# Designing a binder for a Priestia isochorismatase family protein

Target sequence: MYKNVKIFRKNKETENHLKENKIEKVVIVGLTTPHYVSTFTRMSDNLGFETYLVSDATAAFAIKGADHAYYPAEQIHTVSLATLDNEFAKVLTTEELIKKLNLTEAIQSY

Starting binder sequence: ERDATLHIERDGNKLTVEITYEDDDGKERKLTLRLKINDDDDDDSNRFLLIIPYAQKDDDDDEYKQHAVVIRSDKNGFKEFSPSFPPPPQ

Predicted complex (target, then binder):
């Protein structure tokens, strides 16, 4: 069993560490929206964390389905987000995340 | 199943995450997240765990390995949750 799965498994040591440090929120960015992004999102919510999924910091690839139809990357991404939003996570943009978590946008020159 | 490169820069209360990957047409793409902890440090809303899954091809075998980097955020900044998590079984 791999350590990535152990972060979210009902592992008493890991769960106790997160609770003892008062971490109640999880933010997910990365690759790919229908696969490990979805896996970590669902597991985080199942463990009781307030879960945020950042739509402009995640992406997917095109997939050929079992019906042999080609599904473009943007469609896979958008549908994957739709399956997670309001069920397992709050889907939001980076800008919305910054506002929600009372962060400050890191300055990037124009 | 796709190869990606993760770059993380932590500078005090600032975090930059960049994921570089190749899209379906072979074009290089980049996902970017840039965050800064608010200078007002009495807000518990800054306390969160950032999880960054990505895939990278392992040079030692024929399969991709799924990786995840974990970063803890609190009022004092960003700290990478140590270390190397092997990918889950496929």
């Amino acid at each position: 069993m791999y350590k990535n799965v152990k972060i979210f498994r009902k592992n008493k040591e890991t769960e106790n560490h997160l609770k003892e440090n008062k971490i109640e929120k999880v933010v997910i960015v990365g690759l790919t929206t229908p696969h490990y992004v979805s896996t970590f999102t669902r597991m985080s919510d199942n463990l009781g964390f307030e879960t945020y999924l950042v739509s402009d910091a995640t992406a997917a690839f095109a997939i050929k389905g079992a019906d042999h139809a080609y599904y473009p990357a943007e469609q896979i991404h958008t549908v994957s987000l739709a399956t997670l939003d309001n069920e397992f996570a709050k889907v939001l943009t980076t800008e919305e995340l910054i506002k929600k978590l009372n962060l400050t946008e890191a300055i990037q020159s124009y | 199943e796709r190869d990606a490169t993760l770059h993380i820069e932590r500078d005090g209360n600032k975090l930059t995450v960049e994921i570089t990957y190749e899209d379906d047409d072979g074009k290089e793409r980049k996902l970017t997240l840039r965050l800064k902890i608010n200078d007002d440090d009495d807000d518990d809303s800054n306390r969160f765990l950032l999880i960054i899954p990505y895939a990278q091809k392992d040079d030692d075998d024929d399969e991709y390995k799924q990786h995840a980097v974990v970063i803890r955020s609190d009022k004092n900044g960003f700290k990478e949750f140590s270390p190397s998590f092997p990918p889950p079984p496929q």

All structures here are models, and whether a swap strengthens, weakens or maintains binding is computed rather than measured.

## The central strand and its flanking loops

What does Ile51Leu/Pro87Tyr do to the starting binder, our first reference? Binder Ile51 pairs with the target's Val27 and Val29 backbone and packs against Phe8, Val26 and Phe40; Pro87 has no lasting contact.

Prediction: The variant ranks about level. The pose shifts and Leu51 packs only against Val26, but the backbone pairing survives, which may matter more.

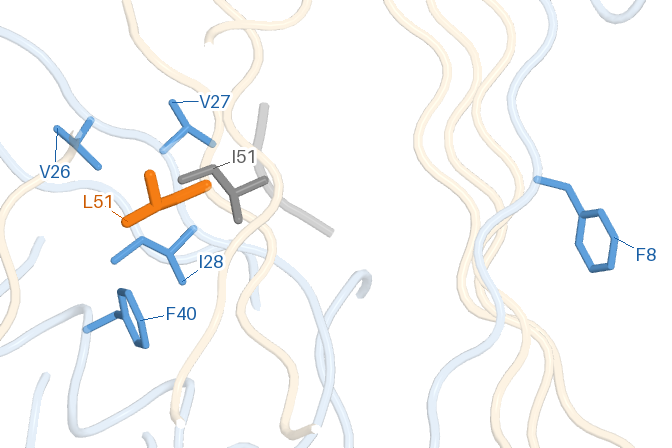
Ile51Leu (old side chain gray, new orange) beside target Phe8, Val26 and Phe40 (blue). Each close-up shows one of several predicted models, with close polar atoms joined by dashes; the text goes by what most predictions agree on, which may be fewer bonds.

How about Arg34Leu/Leu49Ile/Phe81Leu/Pro89Phe? Binder Arg34 touches target Gln108, Phe81 touches His17, and Pro89 is free. Leu49 contacts Ile23 and pairs with Lys25 and Val27.

Prediction: Predicted affinity holds steady. Ile49 preserves the pairing. In a shifted pose, Leu34 meets target Ala106, Leu81 meets Leu18, and Phe89 reaches Met43, Ser44 and Leu47, without net benefit.

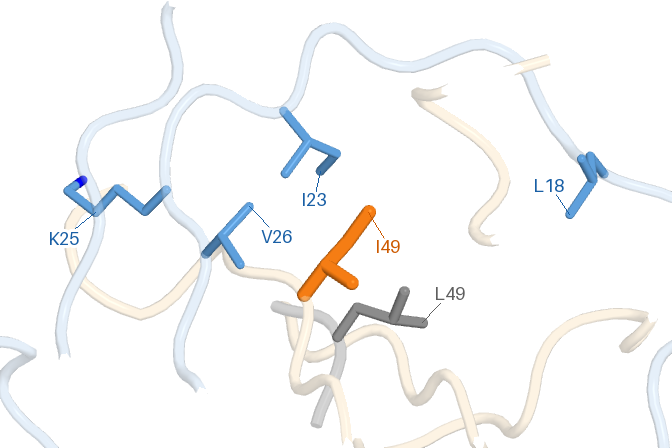
Leu49Ile beside target Leu18, Ile23 and Lys25.

What follows from Asp24Gln/Phe48Tyr/Leu49Arg/Leu50Arg? Binder Asp24 contacts target Phe61 and Ala62, and Phe48 lies against Lys25, Val27, Leu101 and Leu103. Leu49 touches Ile23, while Leu50 covers Val27 and Val29.

Prediction: The variant ranks far lower, with no reliable placement on the target. Burying charged arginines against greasy side chains is a plausible cause, though no swap is isolated.

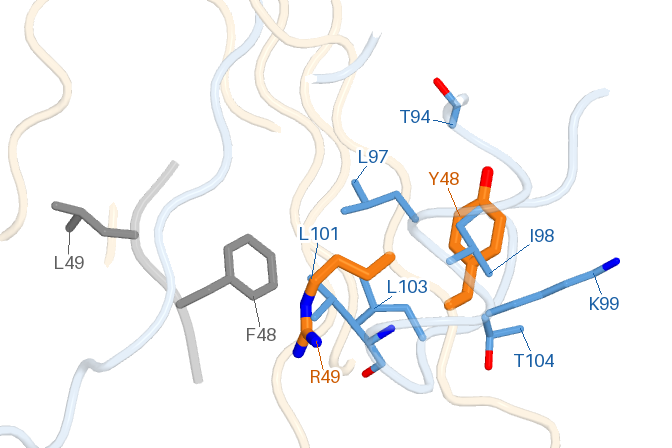
Leu49Arg/Phe48Tyr, overlaid on the reference pose, near target Leu97, Leu101 and Leu103.

Where does Leu31Met/Phe48Asp/Leu49Met/Phe85Ala lead? Binder Leu31 sits among target Gly30, Leu31 and Ala57 to Ala59, and Phe85 touches Asn4. Phe48 and Leu49 lie along the target's Lys25 strand.

Prediction: Predicted affinity falls sharply. Met31 keeps most of its contacts, but Asp48 only grazes the target and Met49 loses the backbone pairing. Replacing a well-packed ring with a charge probably unsettles the strand.

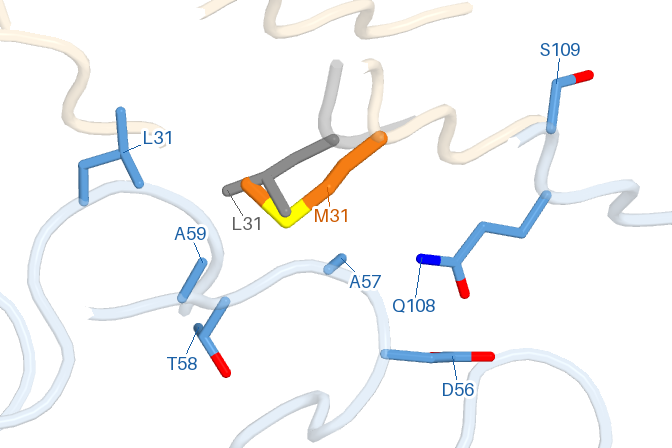
Leu31Met beside target Leu31, Ala57, Thr58 and Ala59.

## The rim of the interface

What happens with Tyr21Ser/Asn46Trp? Binder Tyr21 spans target Leu31, Ala59 and Phe61, while Asn46 skims Leu101 to Leu103.

Prediction: This is a poorer predicted binder. Ser21 retains only Phe61, and Trp46 finds no stable partner. Serine is probably too small to cover the nonpolar patch, although tryptophan may contribute to the loss.

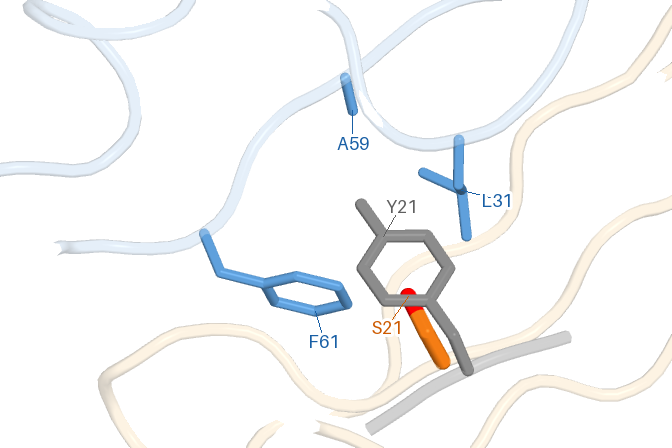
Tyr21Ser beside target Leu31, Ala59 and Phe61.

Does Asn38Asp/Pro89Glu change anything? Binder Asn38 hydrogen-bonds to the backbone of target Asn102; Pro89 has no partner.

Prediction: The ranking stays much the same. Asp38 loses that bond, and Glu89 remains free. The pose shifts, pairing binder Ala4 with target Asn4 and Lys6, which may offset the loss.

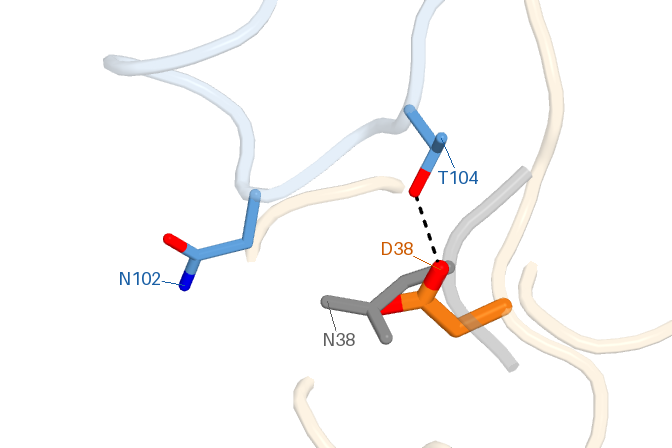
Asn38Asp near target Asn102 and Thr104.

And Arg10Ile/Thr32Val/Asp44Glu/Arg47Tyr? Binder Arg10 has no steady contact, and the others merely brush the target: Thr32 at Ala57, Asp44 at Lys25, Arg47 around Ile23.

Prediction: The variant ranks higher and becomes the reference. Ile10 pairs with the backbone of target Lys10 as the binder's first strand meets the target's N-terminal segment; the other new residues hardly engage. Isoleucine and valine favor strands, which may help, but similar Ala4 pairing brought no gain in the previous variant, so the cause is uncertain.

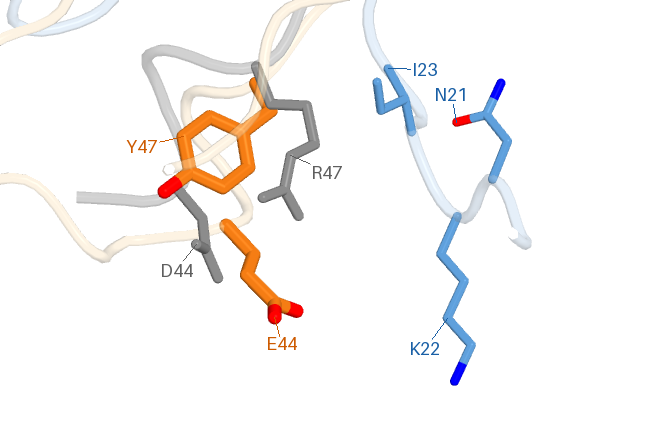
Arg47Tyr/Asp44Glu near target Asn21, Lys22 and Ile23.

What comes of Lys14Tyr/Leu33Asn/Tyr54Phe/Phe81Leu? Binder Lys14 touches target Ala106, Leu33 touches Thr94, and Tyr54 rests on Val5 and Ile7. Phe81 is now free.

Prediction: Predicted affinity is essentially unchanged. Tyr14 and Phe54 keep the same partners, suggesting that the hydroxyl at 54 is dispensable. Asn33 trades packing for a hydrogen bond to Thr94.

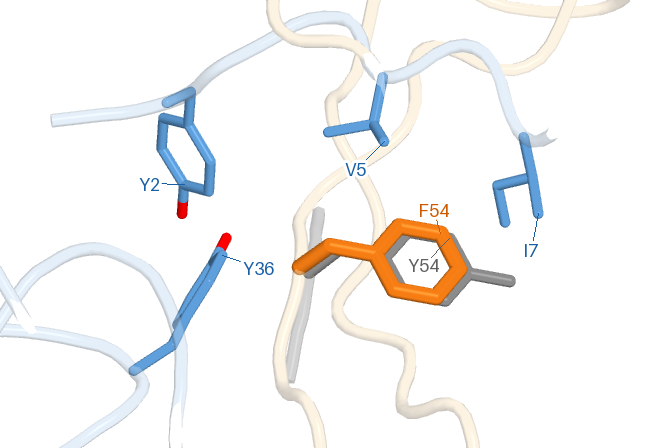
Tyr54Phe beside target Val5 and Ile7.

How does Asn46Gln/Glu80Ile compare? Binder Asn46 packs against target Leu101, and Glu80 forms a salt bridge with Arg9.

Prediction: The two designs rank alike. Gln46 moves to Leu103, and Ile80 touches Arg9 without the charge pairing. Water competes for exposed salt bridges, so this one may be worth little.

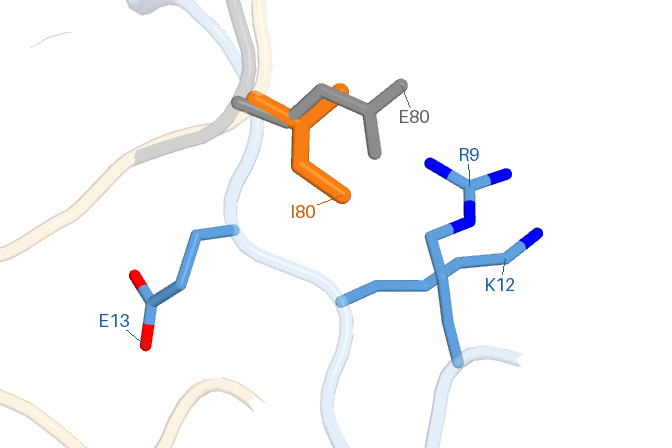
Glu80Ile beside target Arg9.

## Around target Tyr36 and Phe40

What is the effect of Arg2His/Pro53Leu? Binder Arg2 touches target Phe61 and pairs with Lys3, while Pro53 sits against Ile28, Tyr36 and Phe40.

Prediction: The pair is predicted to improve binding and becomes the reference. His2 keeps Phe61, though the shifted pose loses N-terminal pairing. Leu53 packs against Tyr36, Val37 and Phe40 and bonds to the backbone of target Val29 and Leu31. Unlike proline, leucine has a backbone NH to donate, a likely advantage, though neither swap is tested alone.

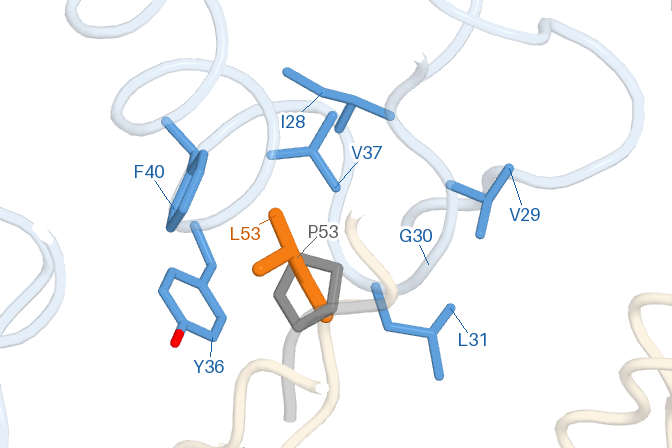
Pro53Leu, with the old binder overlaid on the new pose, among target Val29, Leu31, Tyr36 and Phe40.

Would Ala55Pro/Glu63Lys make a difference? Neither binder residue consistently touches the target.

Prediction: Binding is predicted to stay similar. Pro55 reaches target Leu31, Lys63 stays free, and binder His67 loses its bond to Tyr36. These small changes may cancel.

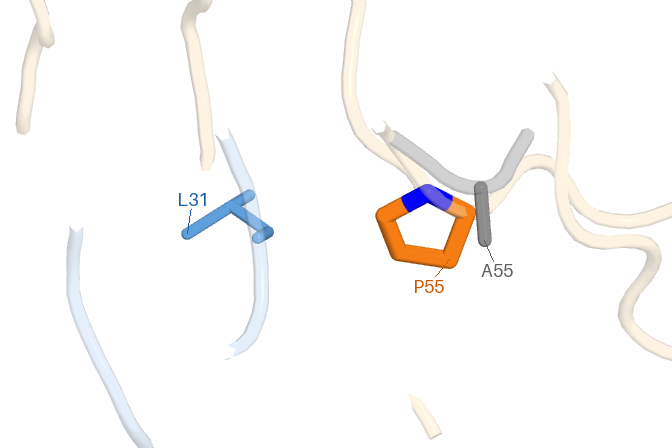
Ala55Pro beside target Leu31.

## The hydrophobic strand and the target's C-terminal end

How does Ala4Val/Glu18Arg/Leu35Met/Leu50Ile fare? Binder Ala4 grazes target Leu31, and Glu18 is free. Leu35 nestles against Leu97, Ile98 and Leu103, and Leu50 against Val27 and Val29.

Prediction: Predicted affinity falls. Val4 gains N-terminal contacts in a shifted pose, but Met35 keeps only Leu103 and Ile50 hardly reaches Val27. Looser hydrophobic packing probably outweighs the gain.

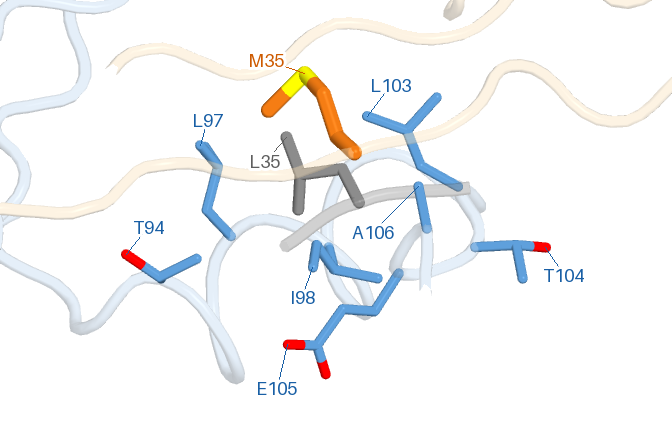
Leu35Met near target Leu97, Ile98 and Leu103.

What about Ile37Lys/Ile51Met? Binder Ile37 skims target Leu103, while Ile51 pairs with Val27 and Val29 and contacts Ile28 and Phe40.

Prediction: The variant ranks roughly even. Lys37 remains peripheral, and Met51 keeps the pairing while packing against Val26 and Phe40. As with leucine earlier, position 51 seems flexible about nonpolar shape.

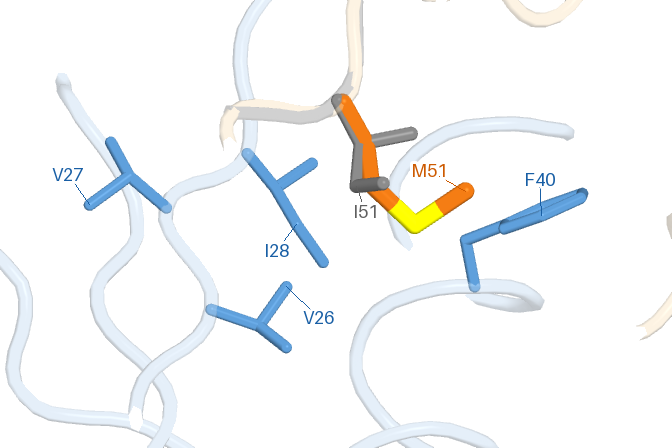
Ile51Met beside target Val26, Ile28 and Phe40.

What results from Leu33Gln/Arg34Gly/Leu35Asp/Asn46Asp? Binder Leu33 touches target Thr94, Arg34 hydrogen-bonds to Gln108, Leu35 fills the patch around Ile98, and Asn46 touches Leu101.

Prediction: These swaps are predicted to impair binding severely. Asp46 still reaches Leu101, but Gln33 and Gly34 make only glancing contact, Asp35 moves to Ala106, and binder Lys36 loses its pairing with Thr104. Aspartate likely cannot occupy the hydrophobic patch, and glycine may loosen the strand.

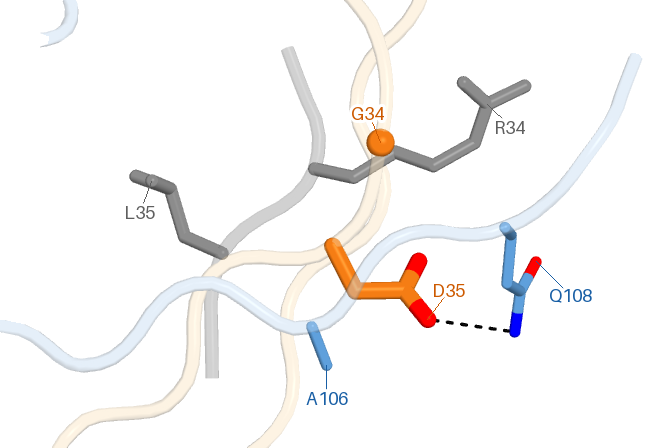
Leu35Asp/Arg34Gly, with the old binder overlaid on the new pose, near target Ala106 and Gln108.

Does His2Lys/Leu49Val move the ranking? Binder His2 touches target Phe61; Leu49 contacts Leu18 and pairs with Lys25 and Val27.

Prediction: There is little change. Lys2 keeps Phe61, and Val49 loses Leu18 but stays paired, suggesting that position 49 contributes largely through its backbone.

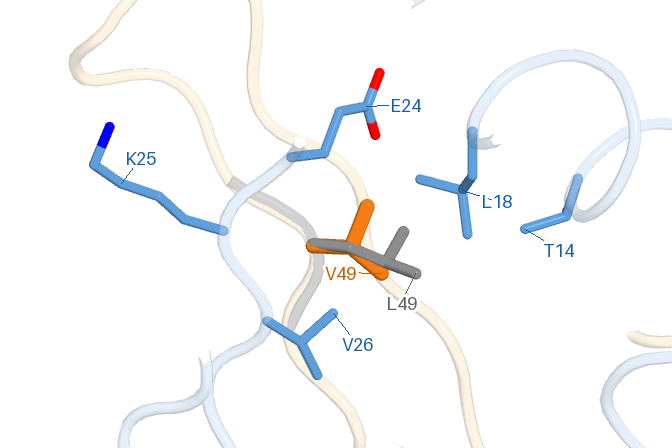
Leu49Val near target Leu18 and Lys25.

And Leu50Ile/Ile52Val? Both binder residues pack against target Val29, and Leu50 also covers Val27.

Prediction: The variant ranks lower. Val52 keeps Val29, but Ile50 again only brushes Val27. Both variants containing Ile50 decline, hinting that leucine's branching farther from the backbone fits better, although Val52 may share responsibility here.

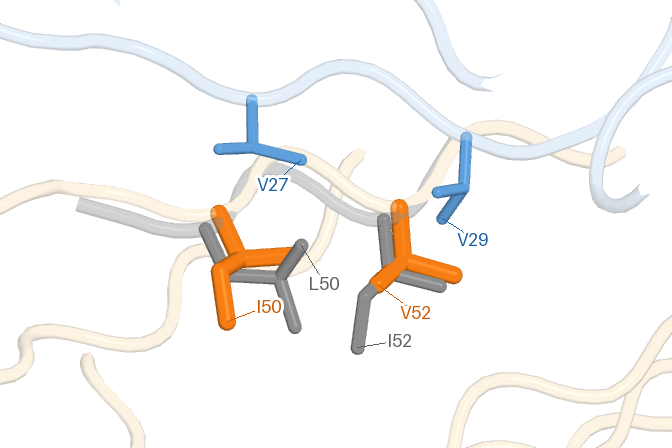
Leu50Ile/Ile52Val beside target Val27 and Val29.

What does Tyr21Phe/Ile52Tyr bring? Binder Tyr21 rests on target Leu31 and Phe61, and Ile52 on Val29.

Prediction: It is a much poorer predicted binder. Phe21 keeps its partners and adds Ala59. In a shifted pose, Tyr52 packs against Phe40 and takes up backbone bonds to target Val29 and Leu31. The ring may be too bulky for isoleucine's place, forcing the strand to rearrange.

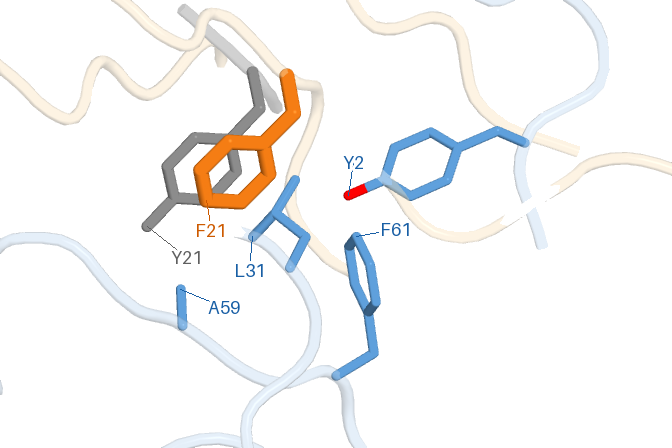
Tyr21Phe beside target Leu31, Ala59 and Phe61.

What happens under Leu15Ser/Asp23Met/Leu53Arg/Arg72Leu? Binder Leu15 and Asp23 graze target Ala106 and Phe61, respectively. Leu53 packs against Tyr36, Val37 and Phe40, while Arg72 bonds to His17 and touches Ile23.

Prediction: Predicted affinity drops steeply, and no dependable complex emerges. A charge in Leu53's nonpolar site is a likely reason, but the other swaps could contribute.

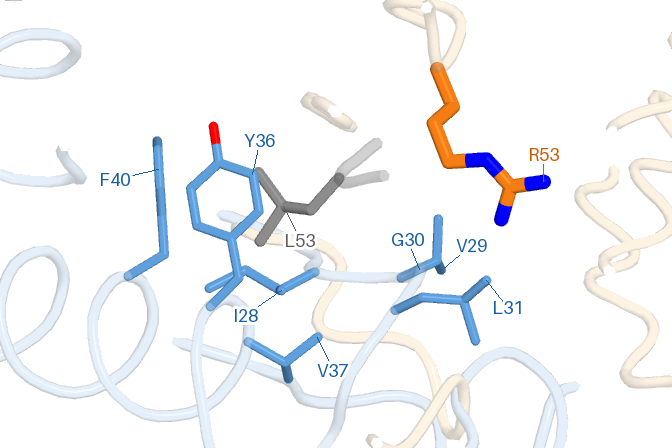
Leu53Arg, overlaid on the reference pose, among target Tyr36, Val37 and Phe40.

## What the target wants

The best predicted binder carries Arg10Ile/Thr32Val/Asp44Glu/Arg47Tyr together with Arg2His/Pro53Leu.

Final binder sequence: EHDATLHIEIDGNKLTVEITYEDDDGKERKLVLRLKINDDDDDESNYFLLIILYAQKDDDDDEYKQHAVVIRSDKNGFKEFSPSFPPPPQ

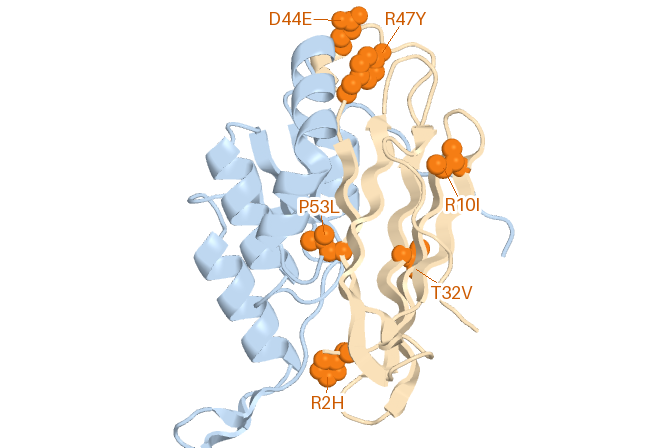
The final complex, with the target pale blue, the binder pale orange and changed side chains as orange spheres.

The predictions favor a hydrophobic binder strand at positions 49 to 53, paired with the target backbone from Lys25 to Leu31. Position 49 accepts leucine, isoleucine or valine, and 51 accepts isoleucine, leucine or methionine. Fit appears stricter over target Val27 and Val29, where binder Leu50 and Ile52 are preferred. Leu53 supplies both a backbone donor and packing against target Tyr36, Val37 and Phe40.

Around this strand, the models favor binder Phe48 and Leu35 against the target's C-terminal hydrophobic residues, and a ring at 21 over target Leu31 and Phe61. Peripheral positions such as 2, 37, 38, 63, 80 and 89 tolerate change. Although the swaps come in groups, the pattern argues against charges at 35, 48, 49, 50 and 53, a bulky ring at 52, and a very small side chain at 21.